# A nanobody against a FadR family regulator

The target is a FadR family DNA-binding transcriptional regulator from Actinomycetes.

Target sequence: MTSPDPAAGGHLERSALGSRVTDLFRAQITDGAWPVGSKIPVEAELVAWSGAGRNTVREAIGSLVQAGLLRREQGRGTFVVSTSDVSASMSRRAASIPRREGLELRLVLDAAAARIAAGRRDEADVTTLLELVRARQEAWVSGDEAARVQADSALHLAVVRATHNTLLVEVYAGLLSVFEEVLVDDVASETDHLAQLHQDLVDAIVAQDGTGAADTMSALLQPMIDELG

Starting nanobody, numbered sequentially along the chain: QLQLQESGPGLVKPSETLSLTCTVSGGPVLSGNYQFGWIRQPPGKGLEWIGHISHRGNIYYNPSLENRVTISVDTSKNQFSLKLSSVTAADTAVYYCARSEFPSLKSEHRGQGTLVTVSS

Backbone model:
Amino acid sequence: MTSPDPAAGGHLERSALGSRVTDLFRAQITDGAWPVGSKIPVEAELVAWSGAGRNTVREAIGSLVQAGLLRREQGRGTFVVSTSDVSASMSRRAASIPRREGLELRLVLDAAAARIAAGRRDEADVTTLLELVRARQEAWVSGDEAARVQADSALHLAVVRATHNTLLVEVYAGLLSVFEEVLVDDVASETDHLAQLHQDLVDAIVAQDGTGAADTMSALLQPMIDELG
Amino acid sequence: QLQLQESGPGLVKPSETLSLTCTVSGGPVLSGNYQFGWIRQPPGKGLEWIGHISHRGNIYYNPSLENRVTISVDTSKNQFSLKLSSVTAADTAVYYCARSEFPSLKSEHRGQGTLVTVSS
């Protein structure tokens, strides 16, 4: 049995403090004390608050930036961009995906999620889906493009949540900004047929009709892909 | 009007537990709208965050003190407390309870402070 090397012990202790500081900062993000979209406190405040040295704080912030939870904006500070490192990784990858490939991925994910959701949804999911499909129709009547996109995204994310597959939700959430960007061009062209298809999707999930839910989702998205030629 | 008052012994022997209580008047400790916590100022040094109770009631601690510190809340007395175990001379400081937007340590609502001396 050998005694620990003091130098090796010292390095391990410093690494452990850095990890605890990183965990403290991550907890602020996941607890919502630092909401998505907000600026985190400046370095001097974090140093004073945590009691850790400036380099330790910088390394902790750098680790969270590298994980995709934070983003530095030169001259403006550091901002929270995600509560999930899985979602952040998907969002970074999605920023470079061609539009056709993005729509094809969305079709695969949404159709499969709709089928799975129909088999797994609970009564809280049903309540949420019915509320969100109604809200989507109200947003379309309002004429507010941003509200339409947000309401559509909320509905489709709720379908994915009804699968009760946490990793699928995290992946989908990370791709959502790409999917929203596609919708901006289409929101002014909503027809009664497309509105009915969204209602049909929710009705199929409520009825636990997995095939019907998947087919409805394909009917919504396949024409958009076909138009890209 | 919100007021905070620290209470507890001003002298603690090394290796023992420092124990302080903050009595809050003029507003509830757990309202969901505010954060309350403990900070200290060692002689000749700046303010140091010890720990706090978040808006949601979660309790967070300074990572360098985490293994020695406990904060608790007594809503029936509208009080929150600090216990810091295994104290040494390095824990000698003026201790304050405060309402603050942590991590900011500047607060309009801070107690007068109580000096706690760790001495053999």
């Amino acid at each position: 049995m050998t005694s620990p090397d003091p130098a090796a012990g010292g390095h391990l202790e410093r690494s452990a403090l850095g990890s605890r500081v990183t965990d403290l900062f991550r907890a602020q993000i996941t607890d919502g004390a630092w909401p998505v979209g907000s600026k985190i406190p400046v370095e001097a405040e974090l140093v004073a608050w945590s009691g850790a040295g400036r380099n330790t704080v910088r390394e902790a912030i750098g680790s969270l930036v590298q994980a995709g939870l934070l983003r530095r904006e030169q001259g403006r500070g550091t901002f929270v961009v995600s509560t999930s490192d899985v979602s952040a990784s998907m969002s970074r990858r999605a920023a470079s995906i061609p539009r056709r490939e993005g729509l094809e991925l969305r079709l695969v994910l949404d159709a499969a999620a709709a089928r799975i959701a129909a088999g797994r949804r609970d009564e809280a999911d049903v309540t949420t889906l019915l509320e969100l499909v109604r809200a989507r129709q109200e947003a379309w009547v309002s004429g507010d493009e941003a509200a339409r996109v947000q309401a559509d995204s909320a509905l489709h994310l709720a379908v994915v949540r009804a699968t009760h597959n946490t990793l699928l939700v995290e992946v989908y959430a990370g791709l959502l900004s790409v999917f929203e960007e596609v919708l901006v061009d289409d929101v002014a062209s909503e027809t009664d047929h497309l509105a009915q298809l969204h209602q049909d999707l929710v009705d199929a999930i409520v009825a636990q009709d997995g095939t019907g839910a998947a087919d409805t989702m394909s009917a919504l998205l396949q024409p958009m892909i076909d138009e890209l030629g | 009007q919100l007021q905070l008052q620290e209470s507890g012994p001003g002298l603690v022997k090394p290796s023992e537990t420092l124990s302080l209580t903050c009595t809050v008047s003029g507003g509830p400790v757990l309202s969901g709208n505010y954060q309350f916590g403990w900070i200290r100022q060692p002689p000749g040094k700046g303010l140091e965050w010890i720990g706090h109770i978040s808006h949601r009631g979660n309790i967070y601690y300074n990572p360098s003190l985490e293994n020695r510190v406990t904060i608790s809340v007594d809503t029936s007395k509208n009080q929150f407390s600090l216990k810091l175990s295994s104290v040494t001379a390095a824990d000698t400081a003026v201790y304050y309870c405060a309402r603050s937007e942590f991590p900011s340590l500047k607060s309009e609502h801070r107690g007068q402070g109580t000096l706690v001396t760790v001495s053999s």

All structures and binding effects described here are computed predictions, not measurements.

## CDR2 and its neighbors at the interface

The first mutant changes H to K at position 52, S to N at 54, R to Y at 56 and P to L at 103. In CDR2, H52 rests on target W49, S54 grazes target D31, and R56 hydrogen-bonds to that aspartate's backbone. In CDR3, P103 lies against target P41 and W49.

After these edits, the binder is predicted to bind more loosely, so the start remains the working design. No reliable bound structure emerges to show which edit matters.

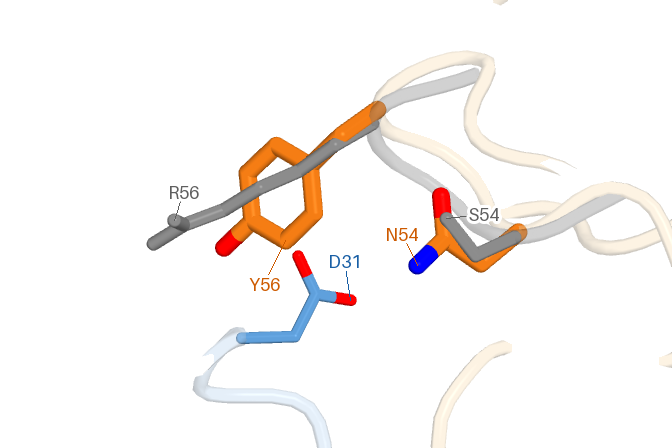
R to Y at 56 and S to N at 54 are overlaid on the earlier structure near target D31, with old side chains gray, new ones orange and target residues blue. These views use one predicted model apiece and draw its polar contacts as dashes; a bond that most other predictions lack is treated as absent in the text.

The next mutant isolates S to N at position 54, at the edge of target D31. Its predicted grip is looser than before. Its placement is uncertain, but the larger amide may fit poorly beside the aspartate.

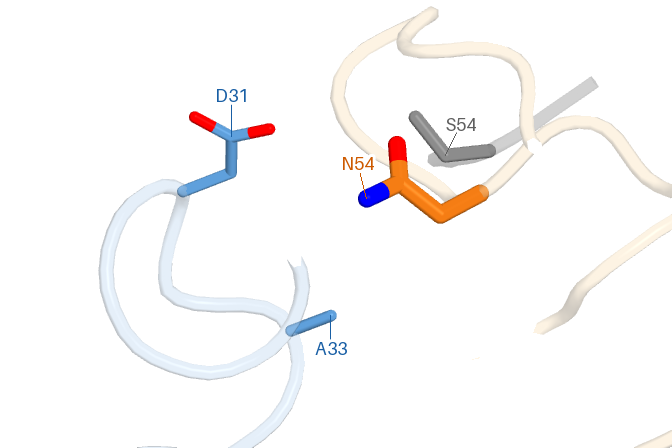
S to N at 54 is shown with target D31 and A33.

Y to H at position 60 replaces a ring that covers target L24, A27 and D31 and hydrogen-bonds to D31. Set against the working design, this mutant is a weaker binder in the prediction. Its contacts are unresolved, though the shorter histidine may struggle to serve both the leucine and the aspartate.

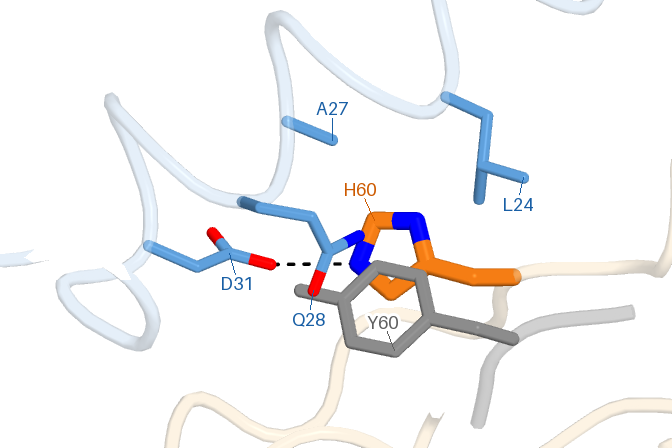
Y to H at 60 is shown with target L24, A27, Q28 and D31.

Another mutant combines N to Q at position 58, P to K at 103, S to H at 104 and L to M at 105. Binder N58 hydrogen-bonds to target D31, and P103 meets target P41 and W49. Binder S104 skims target E45, as L105 does target A48 and W49. Binding is expected to deteriorate. Without a dependable structure, the cause stays open.

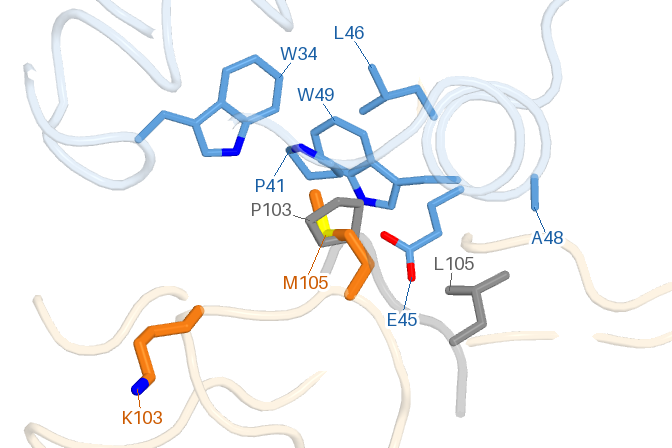
L to M at 105 and P to K at 103 are overlaid on the earlier structure near target W34, P41 and W49.

R to P at position 56 replaces the residue bonded to the backbone of target D31. In predicted binding, this edit makes the binder inferior to the working design. The new contacts are unclear, but proline lacks a hydrogen-bond donor and may distort CDR2.

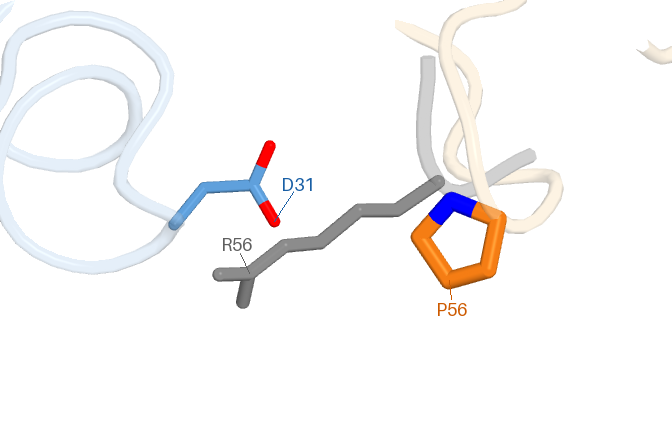
R to P at 56 is overlaid on the earlier structure near target D31.

Y to N at position 60 puts a small amide in place of the ring spanning target L24, A27 and D31. Afterward, the binder is expected to hold more loosely. It cannot be placed reliably; perhaps nothing in this sequence compensates for the lost aromatic surface.

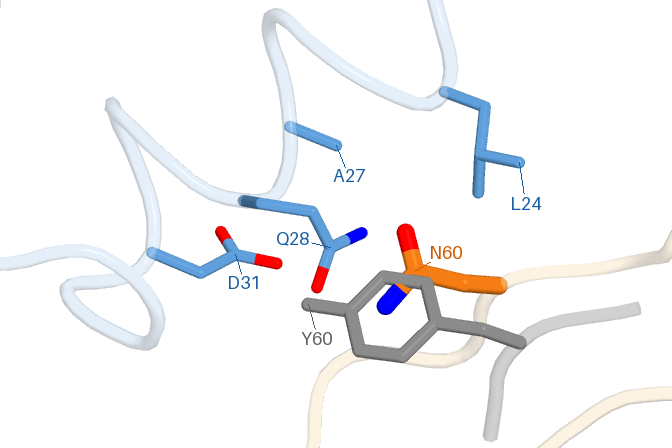
Y to N at 60 is shown with target L24, A27, Q28 and D31.

## Along the CDR3 loop

S to V at position 107 alters a residue with no lasting target contact. The modelled grip is tighter than before, and the edit enters the working design.

V107 also stays clear of the target, but other contacts shift. Binder N58 settles against target D31, F102 against target A33, and L105 against target P41. Binder W49 leaves target L24, and P103 leaves target P41 and W49. The branched valine may act indirectly by shaping the loop.

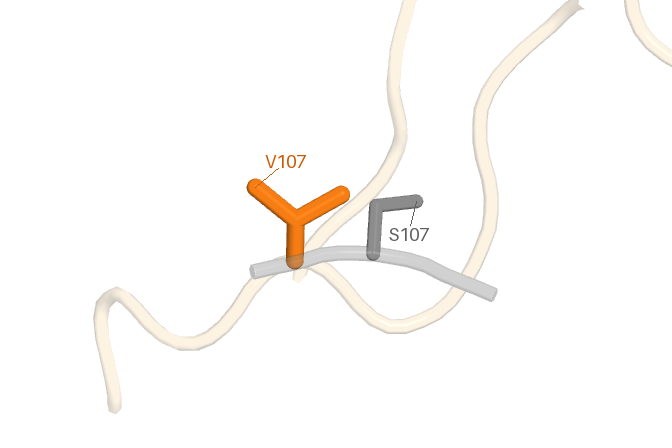
S to V at 107 is shown with no target residue close enough to draw.

P to N at position 103 changes a proline that now leans on target W34. Compared with the working design, the mutant is a weaker predicted binder and is set aside. N103 only brushes target A33, suggesting that proline supplies useful nonpolar contact, loop rigidity or both.

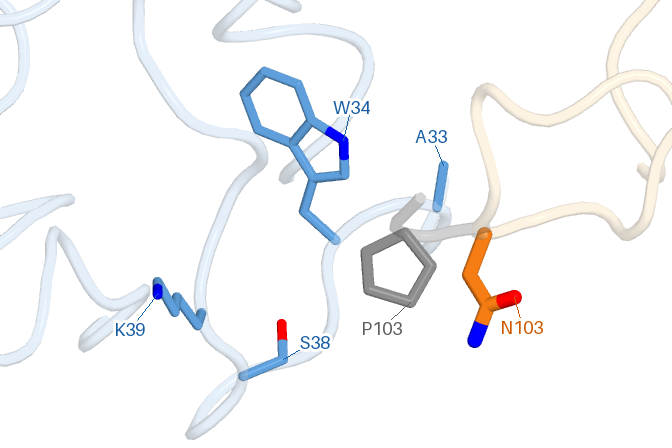
P to N at 103 is shown with target A33, W34, S38 and K39.

F to P at position 102 replaces the aromatic ring resting on target A33. Predicted binding improves, and P102 joins V107 in the working design. Proline meets the same alanine, so the contacts do not explain the gain. Consecutive prolines may hold CDR3 in a suitable shape.

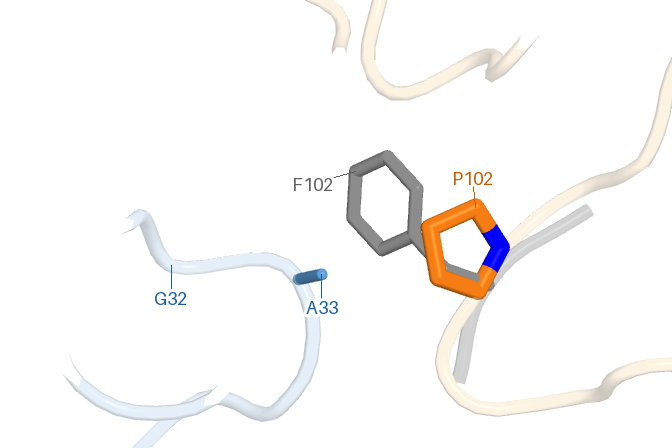
F to P at 102 is shown with target G32 and A33.

## The surfaces around target D31 and P41

The next mutant carries R to K at position 56, N to R at 58, P to R at 103 and L to F at 105. By now, R56 and N58 both press on target D31, forming a salt bridge and a hydrogen bond respectively. Binder P103 meets target W34, and L105 nestles among target P41, E45, L46 and W49.

These edits make predicted binding far inferior to that of the working design. No trustworthy structure results, though bulkier side chains could crowd either surface.

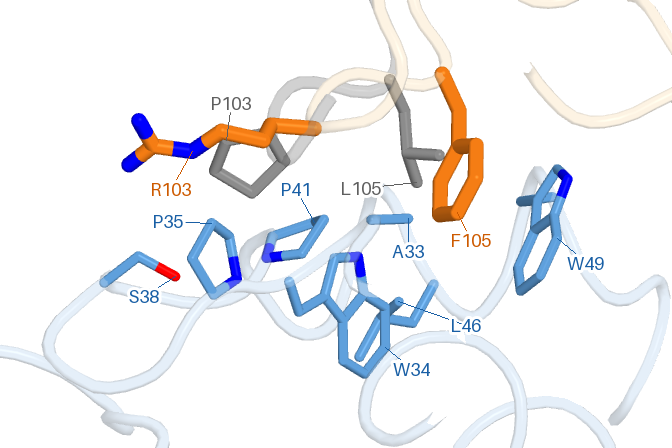
L to F at 105 and P to R at 103 are shown with target W34, P41, L46 and W49.

P to S at position 28 and G to Y at 32, both in CDR1, accompany L to I at 105 and K to P at 106. Of the old residues, only L105 steadily engages the target, at P41, E45, L46 and W49. After these edits, the binder is predicted to bind far more loosely.

I105 loses target L46 but keeps the rest, P106 grazes target W49, and binder H55 reaches target A33. Such modest shifts do not explain so large a loss.

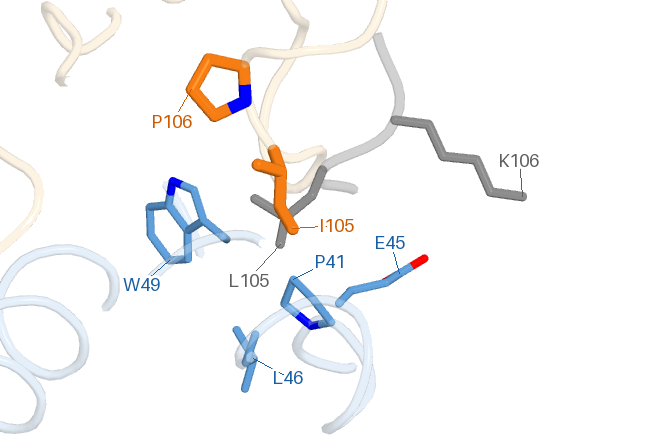
L to I at 105 and K to P at 106 are shown with target P41, E45, L46 and W49.

Another mutant changes Q to I at position 35, S to E at 54, R to K at 56 and P to F at 102. Binder Q35 lightly contacts target Q28 and A33, and P102 sits on that alanine. S54 now hydrogen-bonds to target D31, alongside the R56 salt bridge.

Computed binding deteriorates sharply, with no clear bound arrangement. E54 may repel target D31, and F102 reverses a favorable edit, but neither effect is isolated here.

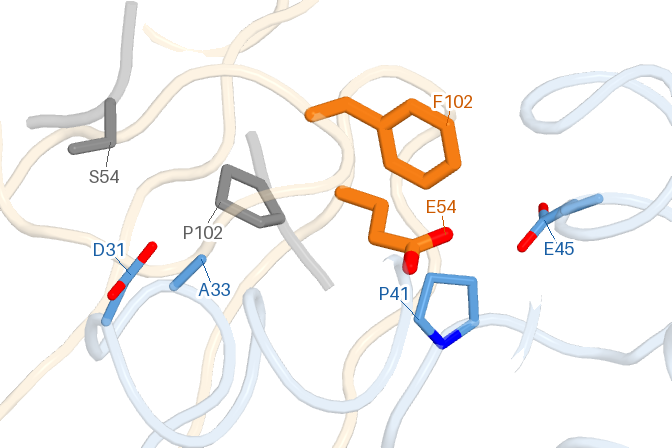
P to F at 102 and S to E at 54 are shown with target D31, A33, P41 and E45.

L to W at position 105 enlarges the side chain lying among target P41, E45, L46 and W49. The predicted grip is looser than before. Of those partners, W105 keeps only target W49. Binder P103 gains a backbone hydrogen bond to target W34 and S104 meets target P41, while N58 fits less closely against target D31. The indole is probably too bulky for leucine's niche.

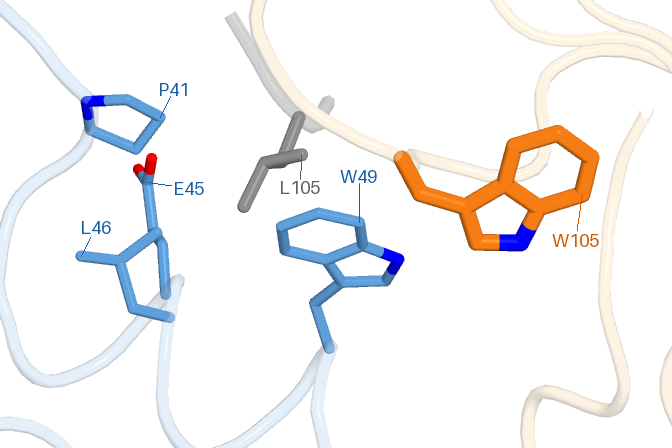
L to W at 105 is shown with target P41, E45, L46 and W49.

## CDR2 and the target stretch from L24 to A33

S to N at position 54 now comes with N to D at 58, Y to D at 61 and P to Y at 102. S54 and N58 hydrogen-bond to target D31, Y61 skims target L24, and P102 rests on target A33.

Set against the working design, this mutant is a far weaker predicted binder. Its geometry is uncertain, but N54 is unfavorable alone in the starting design, and D58 may bring a repelling charge close to target D31.

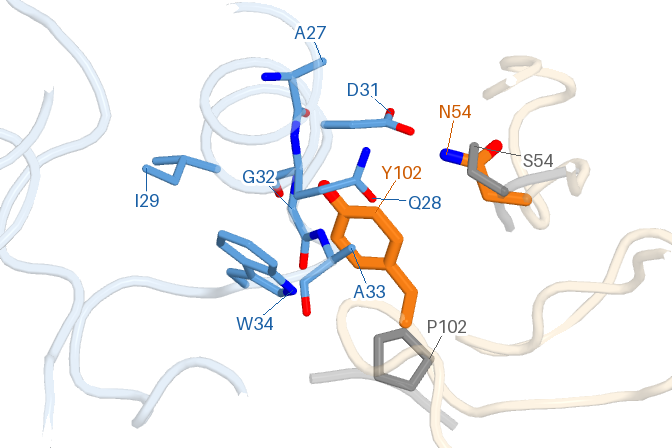
P to Y at 102 and S to N at 54 are overlaid on the earlier structure near target D31, G32 and A33.

The next mutant changes H to F at position 55, R to K at 56, Y to N at 60 and L to V at 105. H55 brushes target D31 and G32, and R56 pairs with the aspartate's charge. Y60 covers target L24, A27 and D31, while L105 contacts target P41, E45, L46 and W49. Binding is predicted to improve, and all four edits enter the working design.

F55 lies against target G32, where the lack of a side chain may leave room for a ring. K56 touches target D31 without a salt bridge. N60 keeps tyrosine's contact with target L24 and its hydrogen bond to D31, and V105 gives up only target L46. Binder S54 trades its hydrogen bond to target D31 for close packing, and the P103 backbone bonds to target W34.

No single edit can take the credit. N60 is unfavorable alone in the starting design, so either its effect depends on context or the other edits outweigh it.

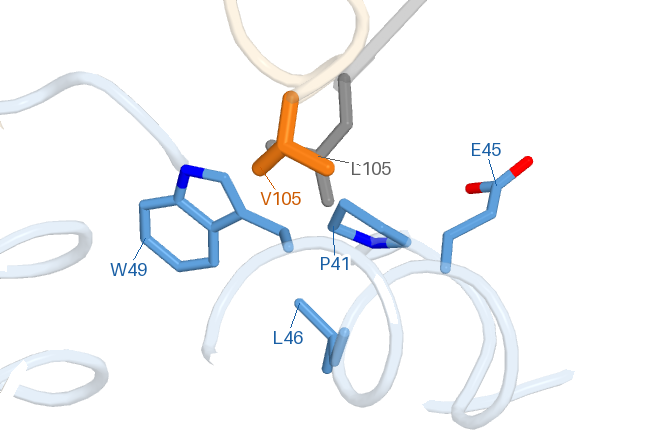
L to V at 105 is shown with target P41, E45, L46 and W49.

K to P at position 56 replaces the lysine lying along target D31. In expected binding, the mutant is far inferior to the working design. P56 has no stable target contact, F55 leaves target G32, and target D31 loses both its packing with S54 and its hydrogen bond from N58. Losses on both sides suggest that proline reshapes the CDR2 turn, consistent with its earlier effect here.

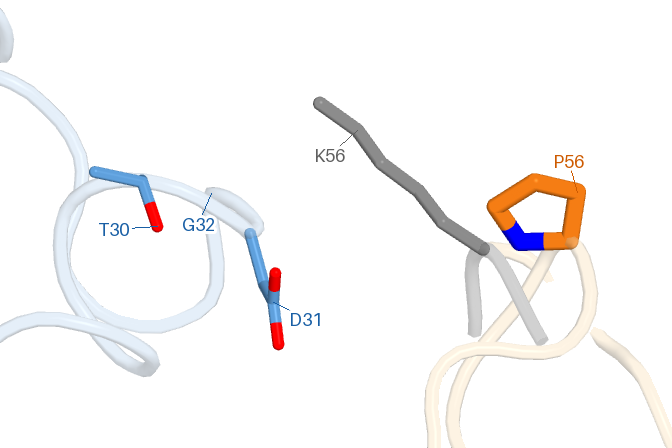
K to P at 56 is shown with target T30, D31 and G32.

Another mutant combines H to D at position 52, S to V at 54, N to S at 60 and Y to W at 61. H52 grazes target Q28 and W49, and S54 abuts target D31. N60 hydrogen-bonds to that aspartate and meets target L24, which Y61 also brushes.

After these edits, the binder is predicted to bind far more loosely. No credible complex emerges, although the edits at 54 and 60 could both disturb the fit around target D31.

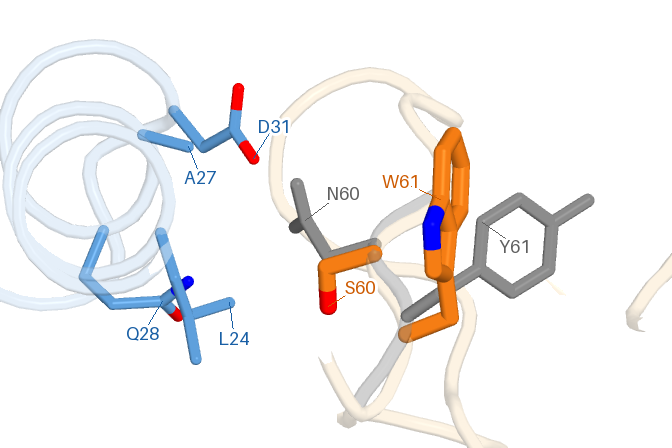
N to S at 60 and Y to W at 61 are overlaid on the earlier structure near target L24, A27, Q28 and D31.

## The whole interface

The best design carries F55, K56, N60, P102, V105 and V107. Its predicted binding is far better than the start's, and its interface is modelled with moderate confidence.

Best sequence: QLQLQESGPGLVKPSETLSLTCTVSGGPVLSGNYQFGWIRQPPGKGLEWIGHISFKGNINYNPSLENRVTISVDTSKNQFSLKLSSVTAADTAVYYCARSEPPSVKVEHRGQGTLVTVSS

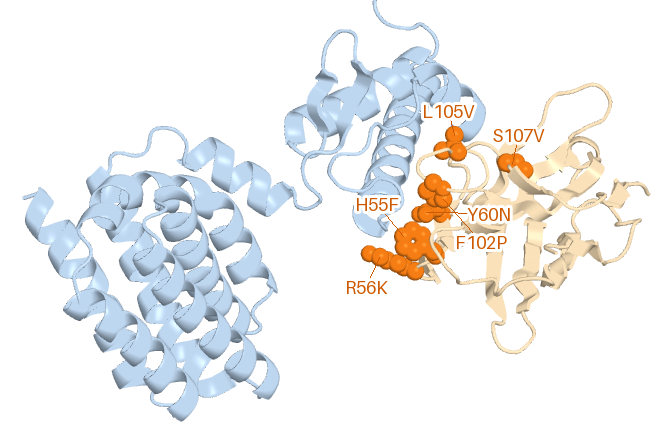
The whole complex shows the target in pale blue and the binder in pale orange, with side chains that differ from the start as orange spheres.

The predictions favor a CDR2 that surrounds target D31, with a small serine at 54, lysine or arginine at 56, and hydrogen-bond donors at 58 and 60. Beside them, aromatic F55 covers target G32. In CDR3, they favor prolines at 102 and 103 against target A33 and W34, a modest aliphatic side chain such as leucine or valine at 105 against target P41, E45 and W49, and valine at 107 away from the contact surface.

Other modelled contacts are not tested individually. Binder Q35 hydrogen-bonds to target Q28, and framework W49 meets target L24 and W49. Framework P63 rests on target R20, V21 and L24, while E66 forms a salt bridge with target R20.

The predictions disfavor proline at 56, asparagine at 54, tryptophan at 105 and loss of P103, as well as shrinking Y60 alone in the starting design. Less directly, the combined mutants argue against acidic side chains near target D31.